Mutations in a nanobody designed against a Brevibacillus NUDIX hydrolase

Target, a NUDIX hydrolase from Brevibacillus: MELLHVNVAYVLLYDPDADKVLMVQNEEHWSLPGGKREAGELLCDAAKREAMEETGLSVQVGQIVHVSEKVIGREFATFVTFMGEIVGGELGTTDSEIQASGKALPKQKS

Starting nanobody, numbered sequentially along the chain: EVQLVESGGGLVQPGGSLRLSCAASGRTARIDAVGWFRQAPGQEREFVALINWDGGSTDYSDSAKGRFTISRDNAKNTVYLQMNSLKPEDTGVYFCAAFIIKLPSWSYWGQGTQVTVSS

This is the structural model for those sequences.
Amino acid sequence: MELLHVNVAYVLLYDPDADKVLMVQNEEHWSLPGGKREAGELLCDAAKREAMEETGLSVQVGQIVHVSEKVIGREFATFVTFMGEIVGGELGTTDSEIQASGKALPKQKS
Amino acid sequence: EVQLVESGGGLVQPGGSLRLSCAASGRTARIDAVGWFRQAPGQEREFVALINWDGGSTDYSDSAKGRFTISRDNAKNTVYLQMNSLKPEDTGVYFCAAFIIKLPSWSYWGQGTQVTVSS
């Protein structure tokens, strides 16, 4: 049996003045902007493309700040989060089922 | 919005067969996989089988291997679970669910269809 490899890229867009992270909502589910890498794309390019599609913002991506893995069925999935910077665009989405909003960072408590 | 509707459940004798259907509608392009889960009374919902939306690759729980086959009709956005050699322990409510990998989460669920295997 052969495992398939799938890659998902996210971008972390942090506003230090507001202490908020930009999140997107699909129905009742919030996530960072991001999605599955398409054929011929680098992960960083997938993150930029998904940010534009989901938020209307042009971003540059920097360092990777989180990586996780999960086996889903027979697929080996890798999730990569990049630190990003907004470099243009206006907040909005072309997807009628996706909303974007700044969210306060949760405070980590033990 | 994705809606999932199961059908095909019923009462069957041990050793019999059933085919469950899961009709997907709405924004189905967001789906990365569809799976079947089952829940017996007093038990946690358990994974049965899945099929990846793009490539059609499949996976099964140990209890389903060799007896159940998951498949997809691309033209109808319908996923099937063919269940053969049914046993009383297969009794439960069967749910289909859609997986959204970017979350990652089984984010959309049907209401379920009852399968009862008894003599």

All structures and binding outcomes here came from computed predictions, and none was measured.

The predicted verdict on valine 34 to isoleucine with isoleucine 101 to proline was reduced binding. The mutant could not be placed reliably on the target. In the parent sequence, Val34 of CDR1 made no stable contact, while Ile101 of CDR3 sat against the target's Val6, Val8, Ile72 and Phe79. Proline may have covered this hydrophobic patch poorly or bent the loop, though neither mutation was tried alone.

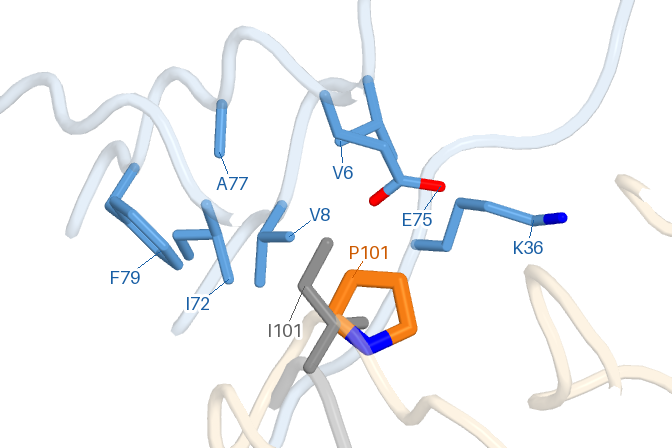
Isoleucine 101 to proline near target Val6, Val8, Ile72 and Phe79, with the old side chain gray, the new one orange and target residues blue. The close-ups each come from a single predicted structure, whose polar contacts are dashed; the text follows the consensus of the predictions, so the two can differ.

The modelled affinity of the mutant combining leucine 50 to phenylalanine and serine 57 to glycine came out behind the parent sequence, with no dependable pose. These CDR2 residues had rested on the target's Gly73 and Leu4, respectively. A ring might have crowded Gly73, and glycine left no side chain to meet Leu4.

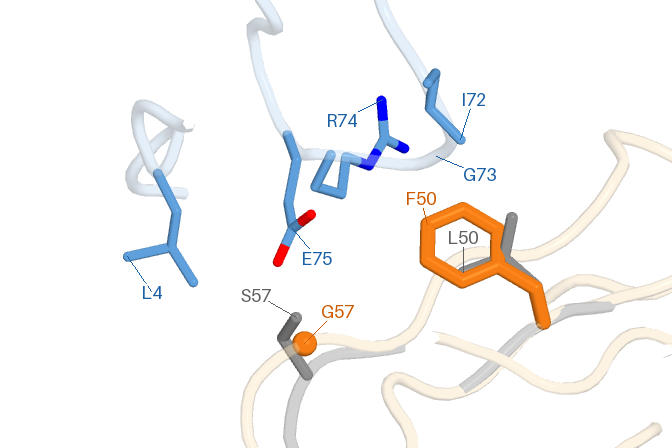
Leucine 50 to phenylalanine and serine 57 to glycine, overlaid on the parent's pose near target Leu4 and Gly73.

Against the parent sequence, arginine 30 to alanine was predicted to make a poorer binder. Arg30, in CDR1, had only grazed the target's Asn26, Asp95 and Ile98, so its contacts did not explain why the mutant's placement became uncertain.

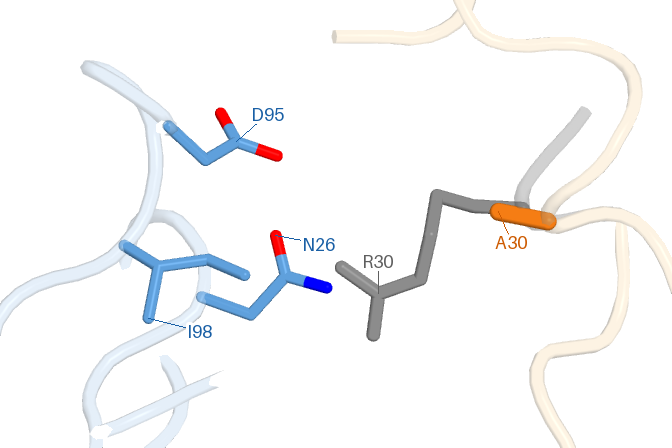
Arginine 30 to alanine near target Asn26, Asp95 and Ile98.

Changing aspartate 32 to threonine and lysine 102 to leucine loosened the predicted hold on the target and left the pose unresolved. Asp32, in CDR1, had formed a salt bridge with target Lys36. Lys102, in CDR3, had formed one with target Glu54, along with a backbone hydrogen bond to Tyr10 and a hydrogen bond to the backbone of Gly34. Neither replacement could pair with a charge, and either could have contributed to the loss.

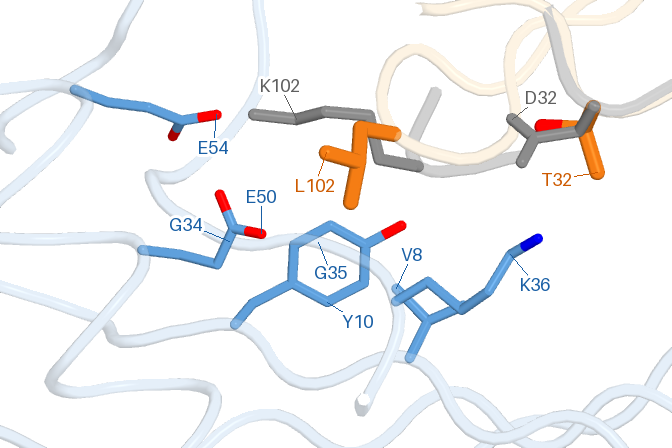
Aspartate 32 to threonine and lysine 102 to leucine, overlaid on the parent's pose near target Tyr10, Gly34, Lys36 and Glu54.

In terms of predicted binding, leucine 103 to asparagine with proline 104 to phenylalanine was neither a gain nor a loss. In CDR3, Asn103 only brushed the target's Asn26 and His29, where leucine had packed against His29. Phe104 kept proline's contact with target Phe79 and added Lys70. Elsewhere, the binder's Ile101 reached target Lys36, and its Arg27 lost a salt bridge to target Glu97. These shifts may have cancelled out, and neither mutation was kept.

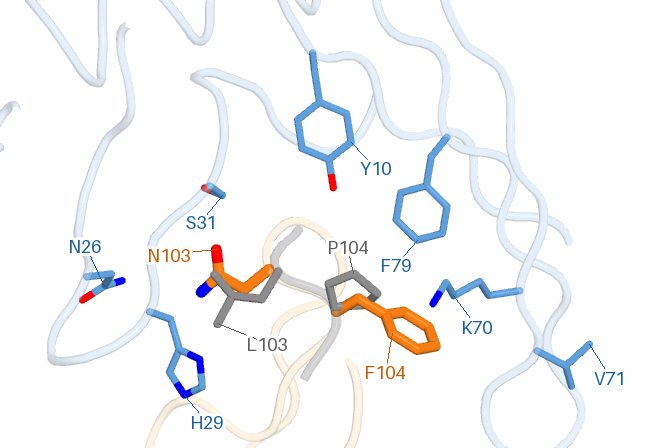
Leucine 103 to asparagine and proline 104 to phenylalanine near target Asn26, His29, Lys70 and Phe79.

For aspartate 32 to lysine with serine 57 to threonine, the computed verdict was reduced binding. No convincing complex emerged. Lysine put a positive charge where aspartate had paired with target Lys36, making repulsion a plausible cause, although the added methyl group at binder position 57, beside target Leu4, could also have mattered.

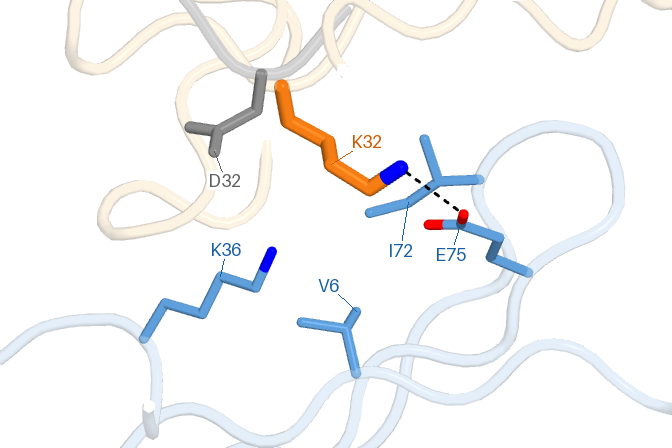
Aspartate 32 to lysine near target Val6, Lys36, Ile72 and Glu75.

The predicted affinity of the tyrosine 108 to histidine mutant came out about even with the parent sequence. This CDR3 ring still lay against target Glu27 and now also hydrogen-bonded to it. The binder's Asn52 gained a hydrogen bond to the backbone of target Ile72, and Lys102 and Leu103 picked up packing, while Asp59 stopped packing against target Arg74. The rearrangement brought no clear benefit and was not kept.

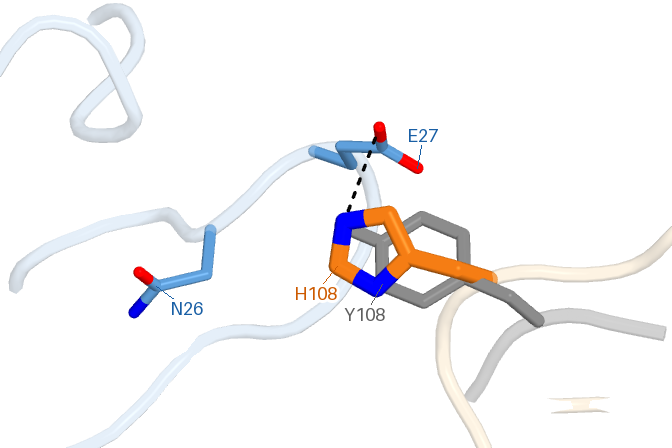
Tyrosine 108 to histidine near target Asn26 and Glu27.

Leucine 103 to glutamate was expected to leave the nanobody a poorer binder than the parent sequence, and gave no trustworthy pose. Leucine had lain against target His29. Since neutral asparagine had been tolerated here alongside Phe104, the negative charge was the likelier problem, perhaps because the target's Glu27 and Glu28 lay in the same stretch.

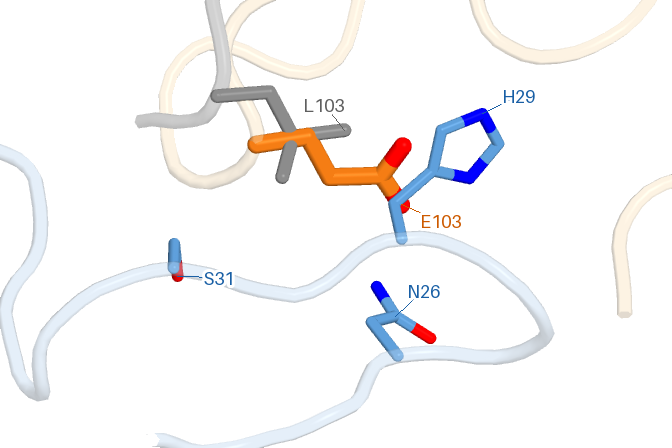
Leucine 103 to glutamate, overlaid on the parent's pose near target Asn26, His29 and Ser31.

With arginine 27 to methionine and lysine 102 to glutamine, the modelled grip became looser and the binding position unclear. Arg27, in CDR1, had formed salt bridges with the target's Asp95 and Glu97, as Lys102 had with Glu54. Both replacements were long but neutral, so lost charge pairing at either site could have been responsible.

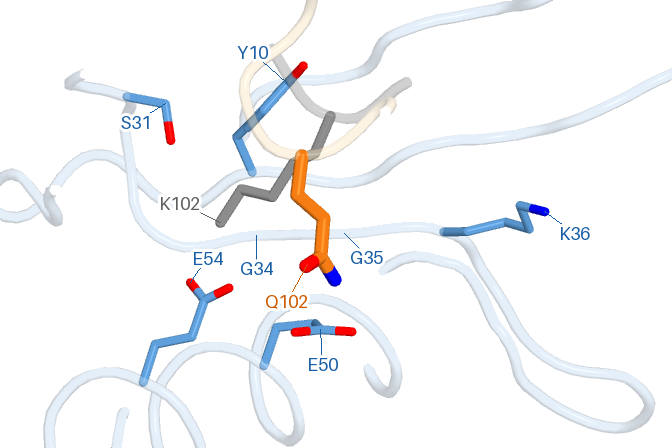
Lysine 102 to glutamine, overlaid on the parent's pose near target Tyr10, Gly34 and Glu54.

For predicted binding, leucine 50 to valine with serine 57 to asparagine was a step backward from the parent sequence. The mutant had no reliable placement. Valine may have been too short to reach target Gly73 as leucine had, and asparagine offered a polar amide to the hydrophobic target Leu4, but their effects could not be separated.

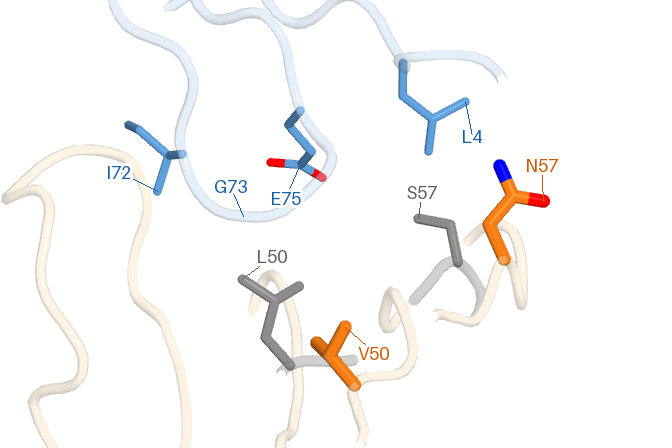
Leucine 50 to valine and serine 57 to asparagine near target Leu4 and Gly73.

The predicted verdict on lysine 102 to isoleucine alone was reduced binding, again without a credible pose. A branched hydrocarbon could replace neither the salt bridge to target Glu54 nor the hydrogen bond to the Gly34 backbone. This suggested that the starting design relied on those polar contacts, or that the site disfavored a bulky hydrophobic group.

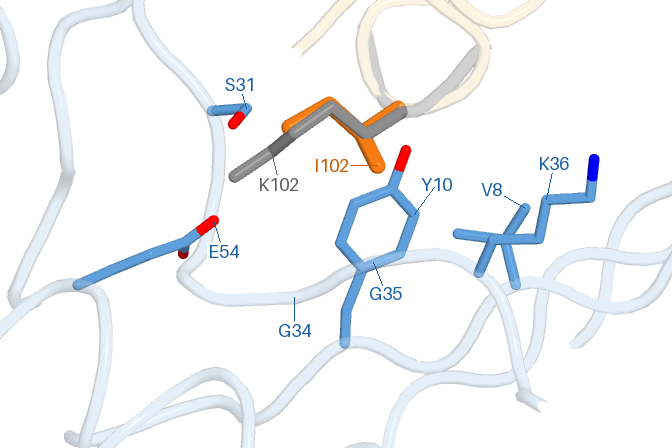
Lysine 102 to isoleucine near target Tyr10, Gly34 and Glu54.

The computed affinity of the aspartate 32 to histidine mutant came out far ahead, and it became the parent sequence. In place of the salt bridge to target Lys36, His32 packed against the target's Val6 and Ile72 and hydrogen-bonded to Glu75. The binder's Phe99 also reached target Lys70, while its Arg27 lost the salt bridge to target Asp95. Histidine probably suited this mixed surface because its ring could both cover hydrophobic side chains and donate a hydrogen bond.

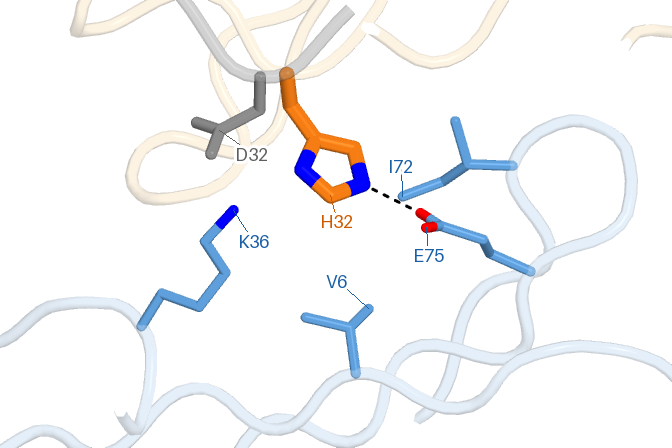
Aspartate 32 to histidine near target Val6, Lys36, Ile72 and Glu75.

Against this parent sequence, serine 57 to leucine with proline 104 to glutamine was predicted to make a better binder, and both mutations were carried forward. Ser57 had by now only skimmed the target's Leu4 and Arg74, whereas Leu57 settled against both. Gln104 preserved the contact with target Phe79 and added a hydrogen bond to Tyr10, which proline's side chain could not make. Either the fuller packing or the new bond could have supplied the gain.

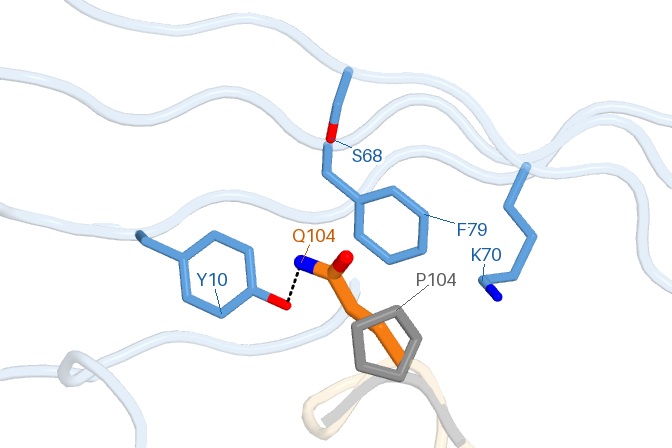
Proline 104 to glutamine near target Tyr10 and Phe79.

Changing arginine 27 to lysine and leucine 50 to alanine loosened the predicted hold, so neither was kept. Arg27 had formed a salt bridge with target Glu97, but Lys27, despite carrying the same charge, only glanced off the target's Glu27 and Glu97. Ala50 lost leucine's contact with target Gly73. Shorter reach at one or both positions was a likely explanation.

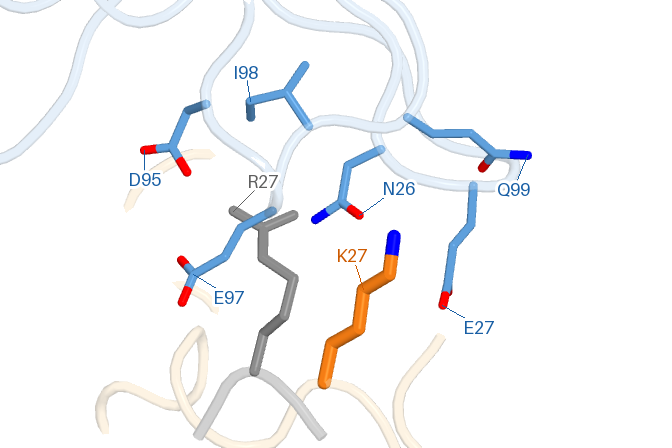
Arginine 27 to lysine near target Glu27 and Glu97.

In terms of modelled binding, arginine 30 to serine was neither a gain nor a loss, and the parent sequence stood. Arg30 had been packing against and hydrogen-bonding to target Asn26, while serine made no lasting contact. That interaction seemed dispensable. The contrast with alanine could have reflected serine's polarity or the changes in the parent since then.

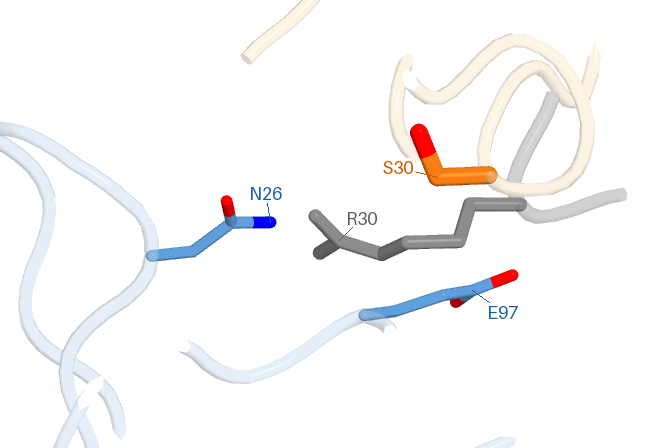
Arginine 30 to serine near target Asn26 and Glu97.

The computed verdict on arginine 30 to serine with lysine 102 to threonine was essentially unchanged binding, and the pair was not kept. Ser30 again gave up target Asn26. Thr102 retained the backbone hydrogen bond to target Tyr10 but lost the contacts with Gly34 and Glu54, while the binder's His32 gained a hydrogen bond to target Lys36. Lysine was thus not essential here, perhaps because threonine was small and polar, or because this parent had more support elsewhere.

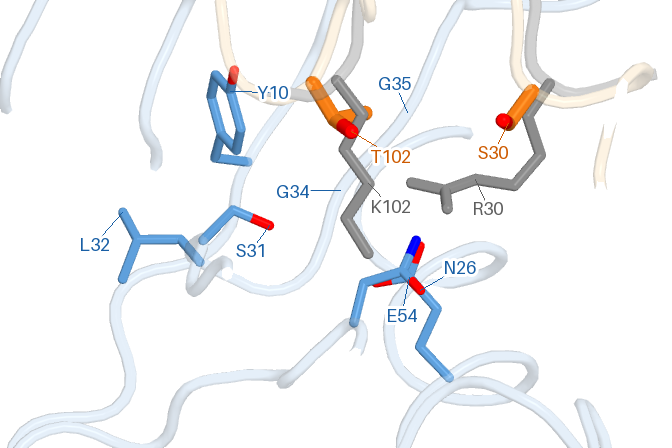
Arginine 30 to serine and lysine 102 to threonine near target Tyr10, Asn26, Gly34 and Glu54.

The predicted affinity of the mutant pairing arginine 30 to serine with tyrosine 108 to glutamate came out roughly level with the parent sequence, which stayed in place. Ser30 made no stable contact, and Glu108 only brushed target His29, against which tyrosine had packed in this parent. Together with the histidine mutant, this suggested that position 108 contributed little.

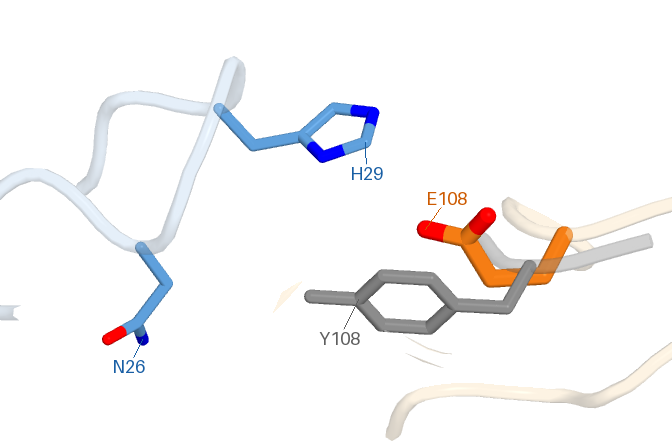
Arginine 30 to serine and tyrosine 108 to glutamate near target Asn26 and His29.

Asparagine 52 to phenylalanine was predicted to leave the binder about as good as the parent sequence, and was not adopted. In CDR2, Asn52 had made only marginal contact with target Glu75, while Phe52 lay against both Ile72 and Glu75. The binder's Leu50 lost its contact with target Gly73, however, which may have offset the new packing.

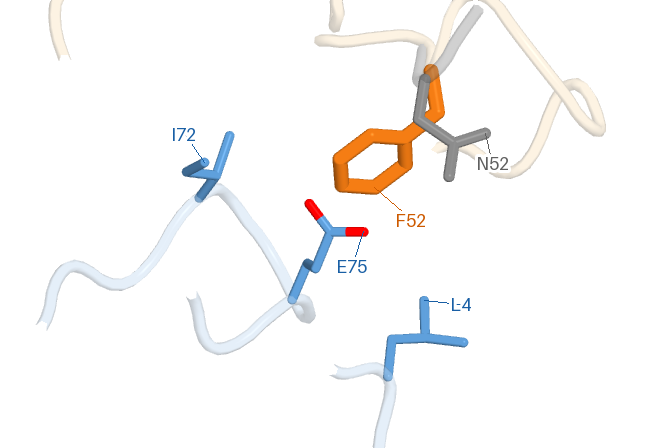
Asparagine 52 to phenylalanine near target Ile72 and Glu75.

With alanine 29 to serine and isoleucine 31 to phenylalanine, the predicted hold became tighter, and both mutations were kept. Neither original CDR1 residue had made steady contact. Ser29 just grazed target Glu97, and Phe31 still made none. The binder's Glu1 stopped packing against the like-charged target Glu27, and its His32 no longer packed against target Val6. The contacts did not clearly explain the gain, though a change in the shape of CDR1 was possible.

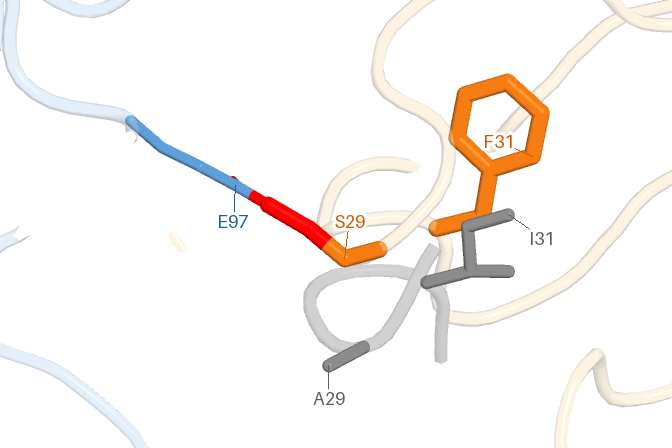
Alanine 29 to serine and isoleucine 31 to phenylalanine near target Glu97.

This mutant was the best design overall, with a confidently modelled interface and far better predicted binding than the start. It carried Ser29, Phe31, His32, Leu57 and Gln104.

Final nanobody: EVQLVESGGGLVQPGGSLRLSCAASGRTSRFHAVGWFRQAPGQEREFVALINWDGGLTDYSDSAKGRFTISRDNAKNTVYLQMNSLKPEDTGVYFCAAFIIKLQSWSYWGQGTQVTVSS

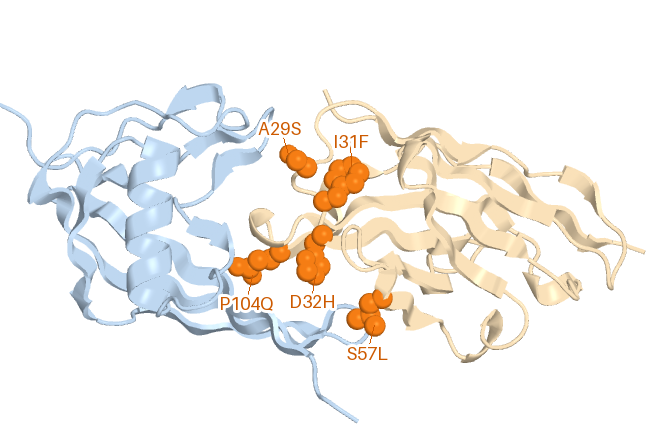
The final complex, with the target pale blue, the binder pale orange and side chains that differ from the start shown as orange spheres.

The predictions favored hydrophobic cover on the target's strands, bordered by well-placed polar groups. In the final model, the binder's Ile101 lay against target Val6, Val8, Lys36 and Phe79, and its Phe99 against target Lys70 and Ile72. The clearest single gain came from histidine at binder position 32, which combined packing on target Ile72 with a hydrogen bond to Glu75. Leucine at 57, against target Leu4 and Arg74, and glutamine at 104, hydrogen-bonded to target Tyr10, were favored as a pair, as were Ser29 and Phe31.

The models also supported keeping the binder's Leu50 against target Gly73, since every mutant replacing it fared worse, although each carried a second mutation. Lysine at 102 suited target Gly34 and Glu54, with threonine tolerated in a later parent. A CDR1 arginine paired with target Glu97 in both the starting and final models, first Arg27 and finally Arg30. Binder positions 52 and 108 were more permissive. The predictions argued against isoleucine at 102, glutamate at 103 and alanine at 30 in the starting design and, on the weaker evidence of double mutants, against proline at 101, lysine at 32 and replacing Arg27.